Scientist: How does a small helical binder hold a site where greasy side chains lie among charges and backbone groups that water already satisfies? The target is a DUF7674 domain-containing protein from Sediminibacterium ginsengisoli.

Its sequence is: MRFNHLSIDEVFKLLTQFNSDLNKFFAQYLQQEYSDLEKERLYYLDIAEIGRFIISNIETKTHIFTNFFVQVELILSNCDTDIENLVVVGLFESLQNSSSGKVDYHTYFDKWLLPVSKDKWNRLIDQWEGQKLTRD

The starting 74-residue minibinder is: SPRAKRRLLKVVDKLIEKYRVGLGRLMSLYRIFKEEKAAGRPIEEIVEEIREDARRAGISEEDIDRLIEAFEAA

A model of the two together, with the target as the first chain:
């Protein structure tokens, strides 16, 4: 049982409410995906959509990235293992995967990733690149 | 169909949570399934390649079966 740490709903609020365009985007996404059907929330898909929004802003709207990654660092500094997994496997994987062909995810985000985030970001890269580099 | 696509997304979300496998990786398998099938490649060969990749990610045979069934239905 989790006690008085960030709930999953609070995580999504932190990631989206600081910026009106992102908040509007995510509210519209939720309305479209969940309003007409009673359905279980698919949190890993939901957080990946936030990652895709961030990548869509690489070329023109990077001014929001400072505050976004401050929220990410706050979450990762105050979360349990389930929420850590959601952010790392859901959000960071989405950012890294969606960066392909646009920016080099090894270094592009370095100026926004804070220390806890950068550590987990690099561990995720090592995980999936280590699996392919040494064997083929 | 929208319902079959939603069931695929539910399976994918559960596999991400259970096995810590990324969404992009699972959706790449689905894209490969669709593209290779459209190109006329035998389904048995496509499915076996998907099984091999899913096994390397640590996904159980039972959950691989569910993933493949969801791919075929979508």
């Amino acid at each position: 049982m989790r006690f008085n740490h960030l709930s999953i709903d609070e995580v999504f609020k932190l990631l989206t409410q600081f910026n009106s365009d992102l908040n509007k985007f995510f509210a519209q996404y939720l309305q479209q995906e969940y309003s007409d059907l009673e359905k279980e929330r698919l949190y890993y898909l939901d957080i990946a959509e936030i990652g895709r929004f961030i990548i869509s802003n690489i070329e023109t709207k990077t001014h929001i990235f400072t505050n976004f990654f401050v929220q990410v660092e706050l979450i990762l500094s105050n979360c349990d293992t389930d929420i850590e997994n959601l952010v790392v496997v859901g959000l960071f994987e989405s950012l890294q995967n969606s960066s392909s062909g646009k920016v080099d995810y090894h270094t592009y985000f370095d100026k926004w990733l804070l220390p806890v985030s950068k550590d987990k970001w690099n561990r995720l890269i090592d995980q999936w690149e280590g699996q392919k580099l040494t064997r083929d | 169909s929208p319902r079959a696509k939603r069931r695929l997304l539910k399976v994918v979300d559960k596999l991400i949570e259970k096995y810590r496998v990324g969404l992009g990786r699972l959706m790449s398998l689905y894209r490969i399934f669709k593209e290779e099938k459209a190109a006329g490649r035998p389904i048995e060969e496509i499915v076996e390649e998907i099984r091999e990749d899913a096994r390397r990610a640590g996904i159980s045979e039972e959950d691989i079966d569910r993933l493949i069934e969801a791919f075929e239905a979508a």

Colleague: It has to cover the nonpolar patches while giving buried polar groups new partners. Every structure and binding change here is a computed prediction, not an observation. The binder's first helix lies along target L42, Y44 and L45, the following loop meets target N85 and V89, and the second helix begins beside target E93. Each mutant carries swaps in the binder and is compared with the parent, the best design so far.

Scientist: Does D53N favour or disfavour binding?

Colleague: It is predicted to favour binding. In the binder's third helix, D53 has no lasting contact, whereas N53 rests against target L133. Binder R25 also gains a hydrogen bond to target Q131. A neutral amide is probably easier to place beside leucine than a carboxylate. This mutant becomes the parent.

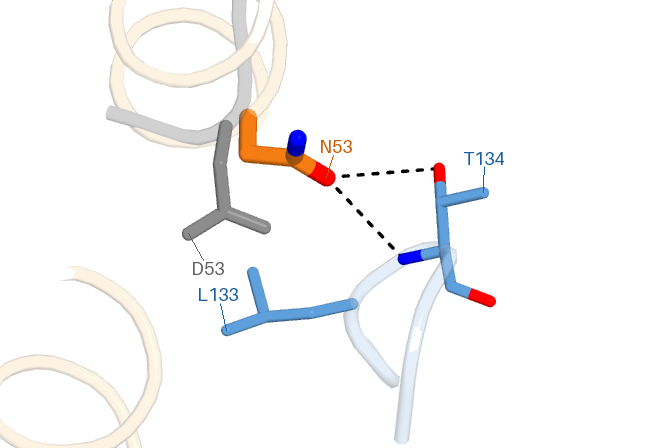
D53N near target L133 and T134, with the old side chain gray, the new one orange and target residues blue. The close-ups each come from a single predicted structure, whose polar contacts are dashed; a bond that most other predictions lack is treated as absent in the text.

Scientist: Would L9F/L23V/N53E tighten or loosen the grip?

Colleague: Loosen it, the model says. Binder F9 and E53 keep their predecessors' partners, target L45 and L133. In the second helix, V23 trades target L45 for A48 and makes a backbone hydrogen bond to target E93. Binder D13 gains contact with target Y44, while binder R6 loses its salt bridge to target E33. No single swap can be blamed, and the parent stays.

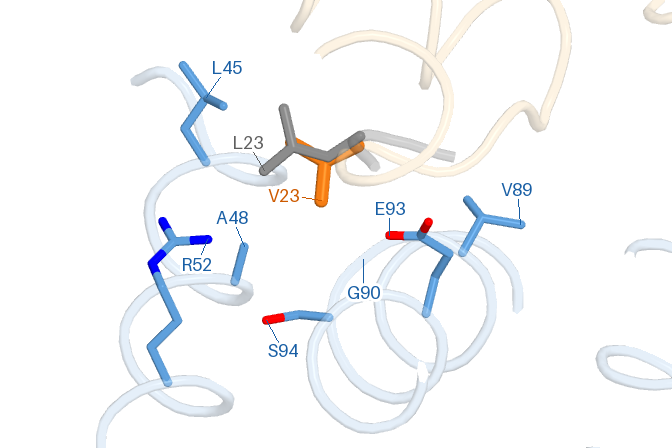
L23V among target L45, A48, R52, V89 and E93.

Scientist: With L9F alone, does the binder become less sticky?

Colleague: Yes, far less sticky in the prediction. Both side chains touch target L45 from the first helix, and binder R6 again loses its bridge to target E33. The rigid ring may fit poorly where leucine sits, though the contacts don't explain why it does worse alone than in company.

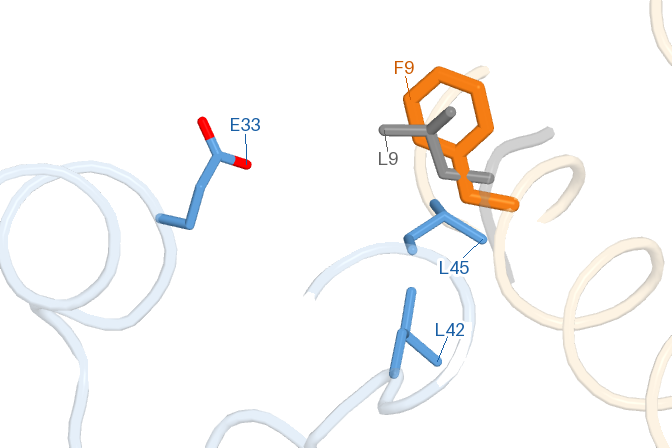
L9F with target E33, L42 and L45.

Scientist: Is E36P favourable or unfavourable?

Colleague: Unfavourable, as modelled. Binder E36, in the second helix, forms a salt bridge with target R135, and proline makes no stable contact. Binder R6 also leaves target E33 and touches K39. Losing the charge pair is a likely cost, and proline, lacking a backbone NH, may disturb the helix too.

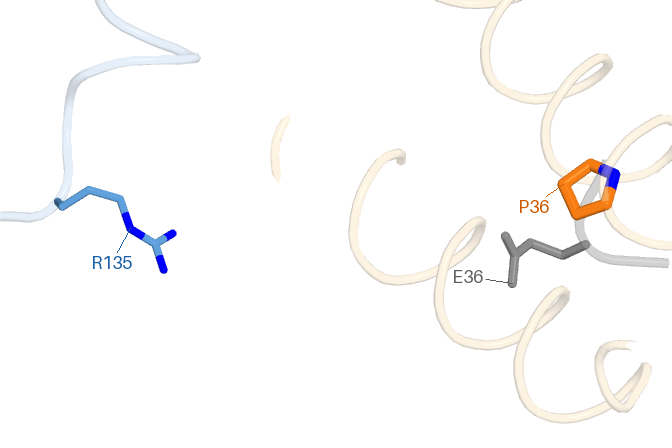
E36P with target R135.

Scientist: Does L9Q/R20V make the grip tighter or looser?

Colleague: Much looser, by prediction. In the parent, binder L9 covers target L45, and the loop residue R20 lies against target N85 and V89. The mutant has no reliable placement, so its contacts are unknown. A polar group beside leucine or a shortened loop side chain could each be costly.

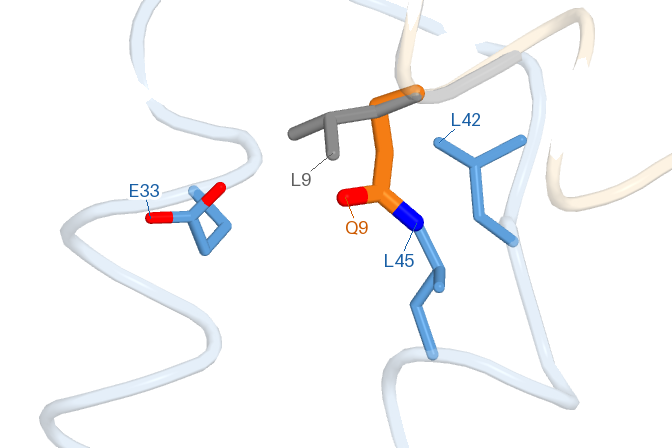
L9Q with target E33, L42 and L45, the mutant overlaid on the parent's pose.

Scientist: Is the binder less sticky with R41Y?

Colleague: No, it is expected to be about equally sticky. Binder R41 sits in a loop near the like charge of target R135, and tyrosine finds no regular partner. Removing that repulsion sounds helpful, but water may already screen it. The parent is kept.

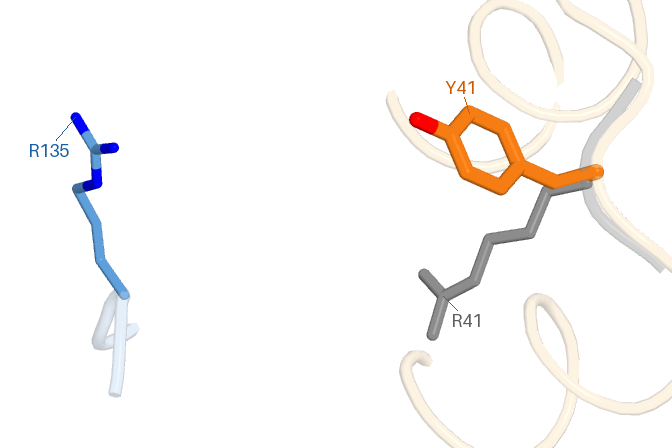
R41Y with target R135.

Scientist: What does R25Y/I32R/E49F do for binding?

Colleague: It strongly disfavours predicted binding, and the binder docks differently. In the parent, R25 hydrogen-bonds to target Q131, while I32 touches target R135 and E49 pairs with its charge. Now Y25 meets target L45, A48 and R52, R32 meets target L42 and the E40 backbone, and F49 meets target L42 and L45. Adding a positive charge and removing a negative one near target R135 may spoil the original arrangement.

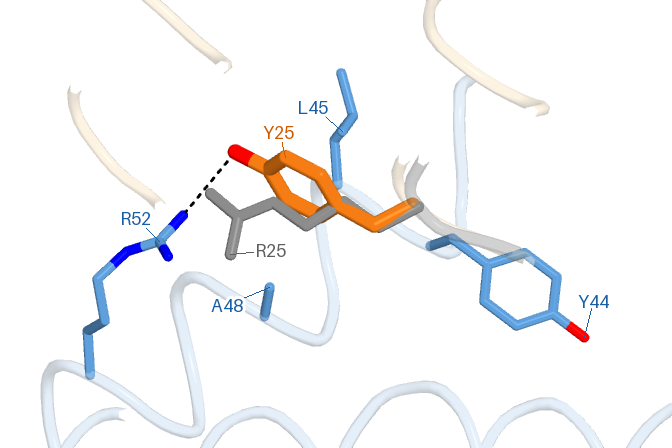
R25Y with target Y44, L45, A48 and R52, the parent overlaid on the mutant's pose.

Scientist: Would I16M/E17K tighten or loosen the hold?

Colleague: Tighten it, in the model, so both swaps carry forward. These first-helix positions lean on target Y44 before and after. Flexible methionine and lysine's long hydrocarbon stem may fit the ring better, but their contributions can't be separated. Binder R6 loses its bridge to target E33 here too, so that loss alone need not mean a poorer design.

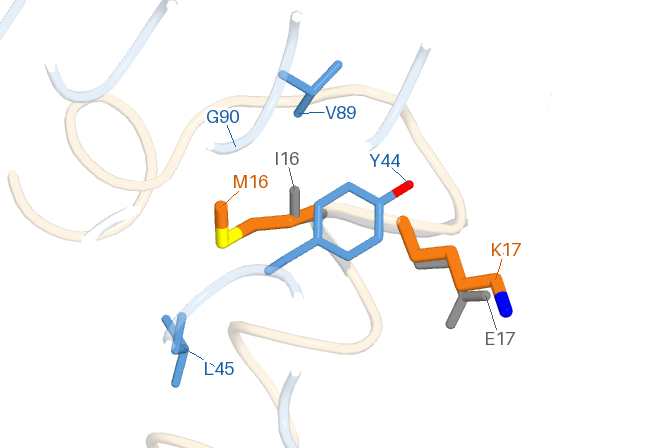
I16M/E17K with target Y44, L45, V89 and G90.

Scientist: Does R6M/M16R/R20L reduce stickiness?

Colleague: Yes, the predicted drop is large, and no dependable pose emerges. In the parent, R6 touches target L42 and hydrogen-bonds to the target E40 backbone, M16 lies on target Y44, and R20 on target N85. The swaps remove polar reach at binder positions 6 and 20 and put a charge at 16, any of which might matter.

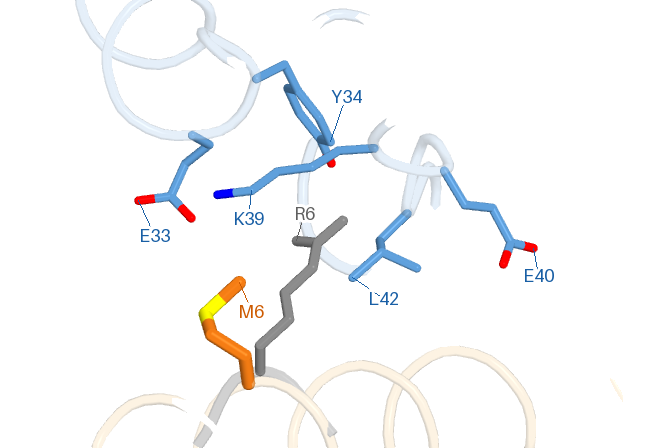
R6M with target E33, Y34, K39, E40 and L42, the mutant overlaid on the parent's pose.

Scientist: Does E36D favour or disfavour binding?

Colleague: It is predicted to do neither. The shorter acid gives up some packing against target R135 but keeps the salt bridge. Set beside the proline result, that suggests the charge matters more than the length. The parent keeps glutamate.

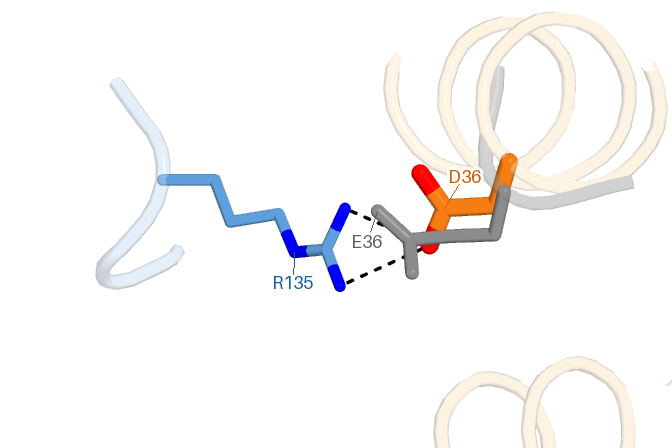
E36D with target R135.

Scientist: Would E36D/I43L firm up the grip or relax it?

Colleague: Likely neither, going by the model. Binder D36 again pairs with target R135. Position 43, in the binder's third helix, has no persistent contact as isoleucine or leucine, so the target probably hardly senses the exchange. The parent is unchanged.

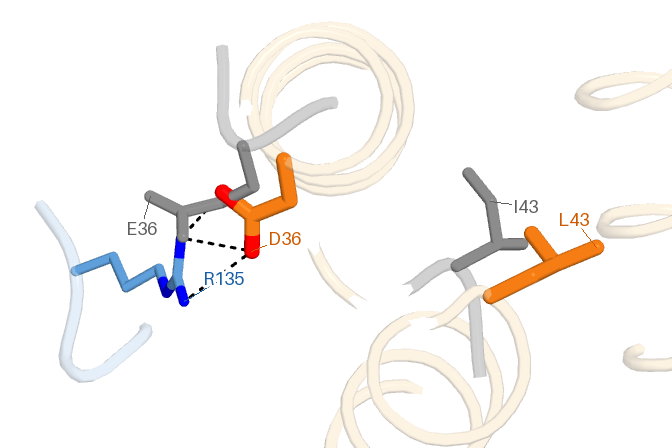
E36D/I43L, with target R135 drawn.

Scientist: With D13E, is the binder less sticky?

Colleague: Yes, less sticky, as computed. From the first helix, D13 touches target L42 and L45 and hydrogen-bonds to the backbone of target Y43, Y44 and L45. Glutamate keeps the bonds to Y43 and Y44 and leans on Y44, but loses L45 altogether. Backbone groups can't adjust as an arginine side chain can, which may be why one extra methylene matters here.

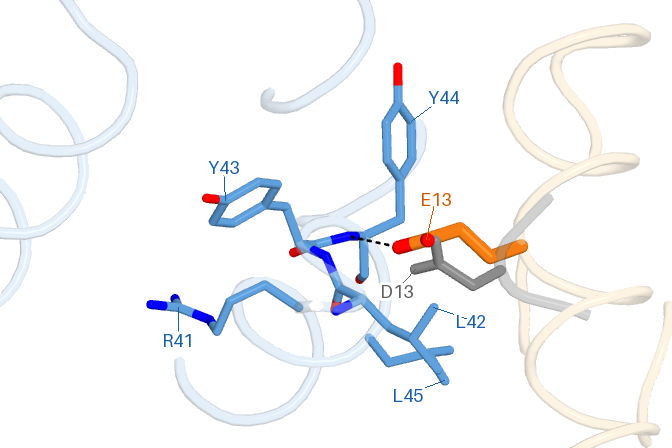
D13E with target R41, L42, Y43, Y44 and L45.

Scientist: Does K14R/S28M/R56T help or hinder binding?

Colleague: Neither, in the prediction, so the parent stays. Binder K14, S28 and R56, one in each helix, only graze target E40, L133 and T134 respectively, and their replacements make no lasting contact. Binder R25 loses its bond to the target Q131 backbone, and binder L29 leaves target L133. These edge contacts seem to count for little.

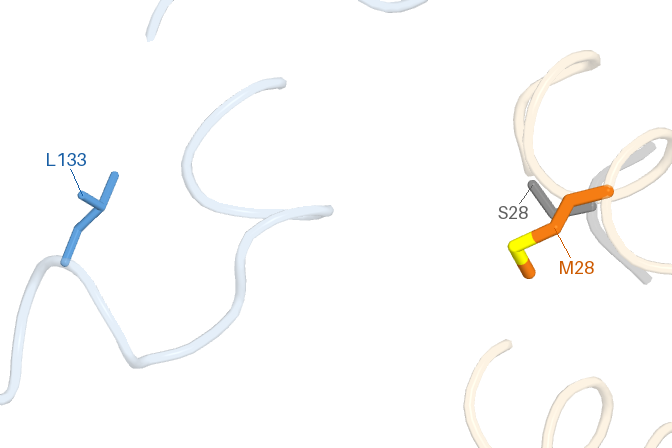
S28M with target L133.

Scientist: Would D13M/R20L tighten or loosen the grip?

Colleague: It is expected to loosen it greatly, with no trustworthy pose. Methionine can't reproduce binder D13's hydrogen bonds to the target backbone, and leucine lacks the reach and polar tip of binder R20, which lies against target N85. Either could be responsible, since the swaps come together.

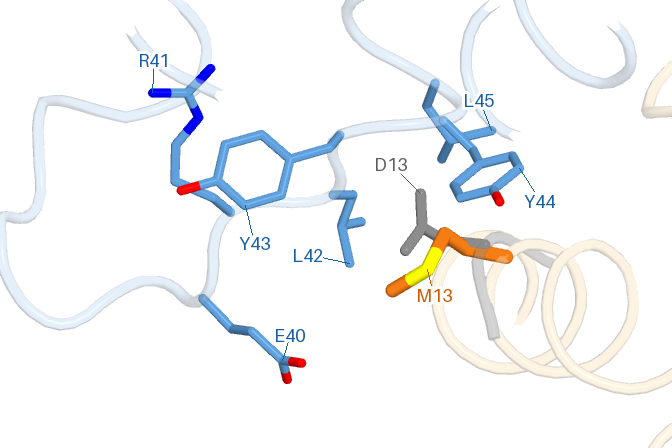
D13M with target residues E40 through L45.

Scientist: Does K5R/R25F/E36D leave the binder less sticky?

Colleague: No, it is predicted to be stickier, and becomes the parent. In the second helix, F25 gives up arginine's hydrogen bonds to target Q131 but still lies against Q131 and L133, a reasonable surface for a ring. Binder D36 keeps the bridge to target R135, and position 5 makes no steady contact either way. Binder R6 regains its bridge to target E33, bonds to that residue's backbone and touches target E38. Since E36D alone changes little, R25F is a plausible contributor, but an indirect effect of K5R is possible.

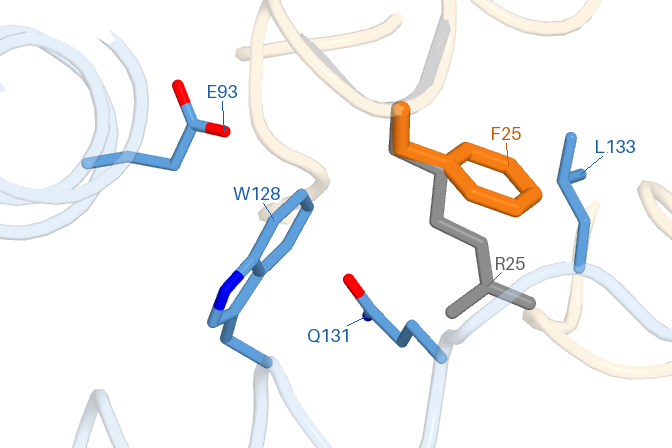
R25F with target E93, W128, Q131 and L133.

Scientist: Does R20Y favour or disfavour binding?

Colleague: The model says it disfavours binding. Tyrosine keeps the loop's contact with target N85 and V89 and its backbone hydrogen bond to target Q127, and adds packing against Q127. However, arginine's hydrogen bond to target N85 disappears, as does binder R6's to the target E33 backbone. Extra bulk apparently doesn't replace a flexible hydrogen-bond donor.

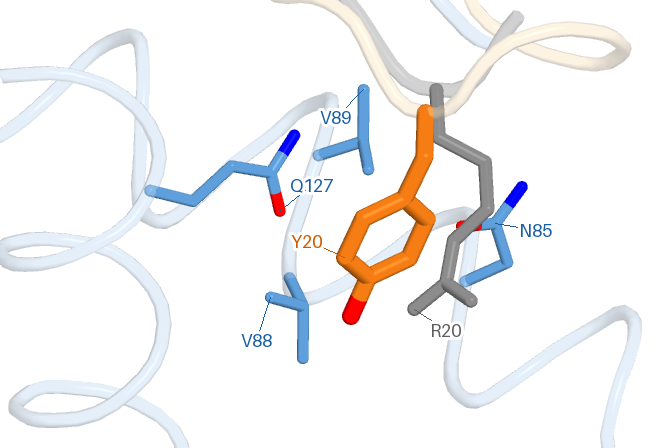
R20Y with target N85, V88, V89 and Q127.

Scientist: Which design comes out best overall?

Colleague: The one carrying K5R/I16M/E17K/R25F/E36D/D53N. It is predicted to bind far better than the start, with a confidently modelled interface.

Its sequence is: SPRARRRLLKVVDKLMKKYRVGLGFLMSLYRIFKEDKAAGRPIEEIVEEIRENARRAGISEEDIDRLIEAFEAA

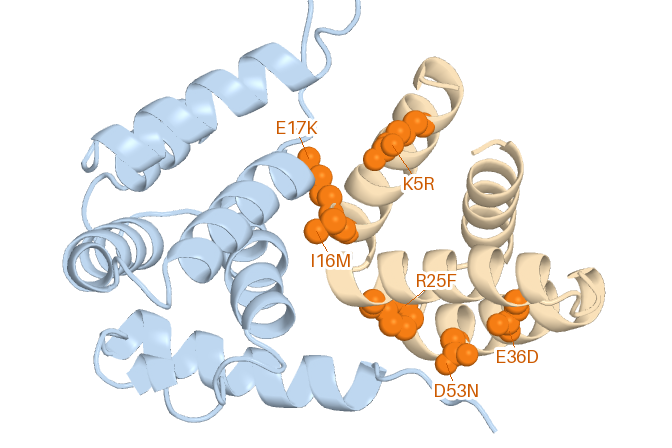
The final complex, with the target pale blue, the binder pale orange and side chains that differ from the start as orange spheres.

Scientist: So what does this target want from a binder?

Colleague: Along the binder's first helix, the predictions favour leucine at 9 against target L45 and a short acid at 13 for the target backbone from Y43 to L45. Methionine and lysine at 16 and 17 do well as a pair against target Y44, while binder R6 and K10 meet the target's acids E33, E38 and E40. The loop prefers arginine at 20, reaching target N85 and V89, and the backbone of binder L23 and G24 bonds to target E93.

Around target L133, they favour neutral asparagine at binder position 53 and, less certainly, phenylalanine at 25. Target R135 is served by either acid at binder position 36, with binder I32 and E49 alongside.

They argue against phenylalanine at binder position 9, a longer acid at 13, tyrosine at 20 and proline at 36. Every combination that puts valine or leucine at 20 loses a reliable pose, though other swaps may share the blame. The swaps at binder positions 14, 28, 41, 43 and 56 offer no predicted gain.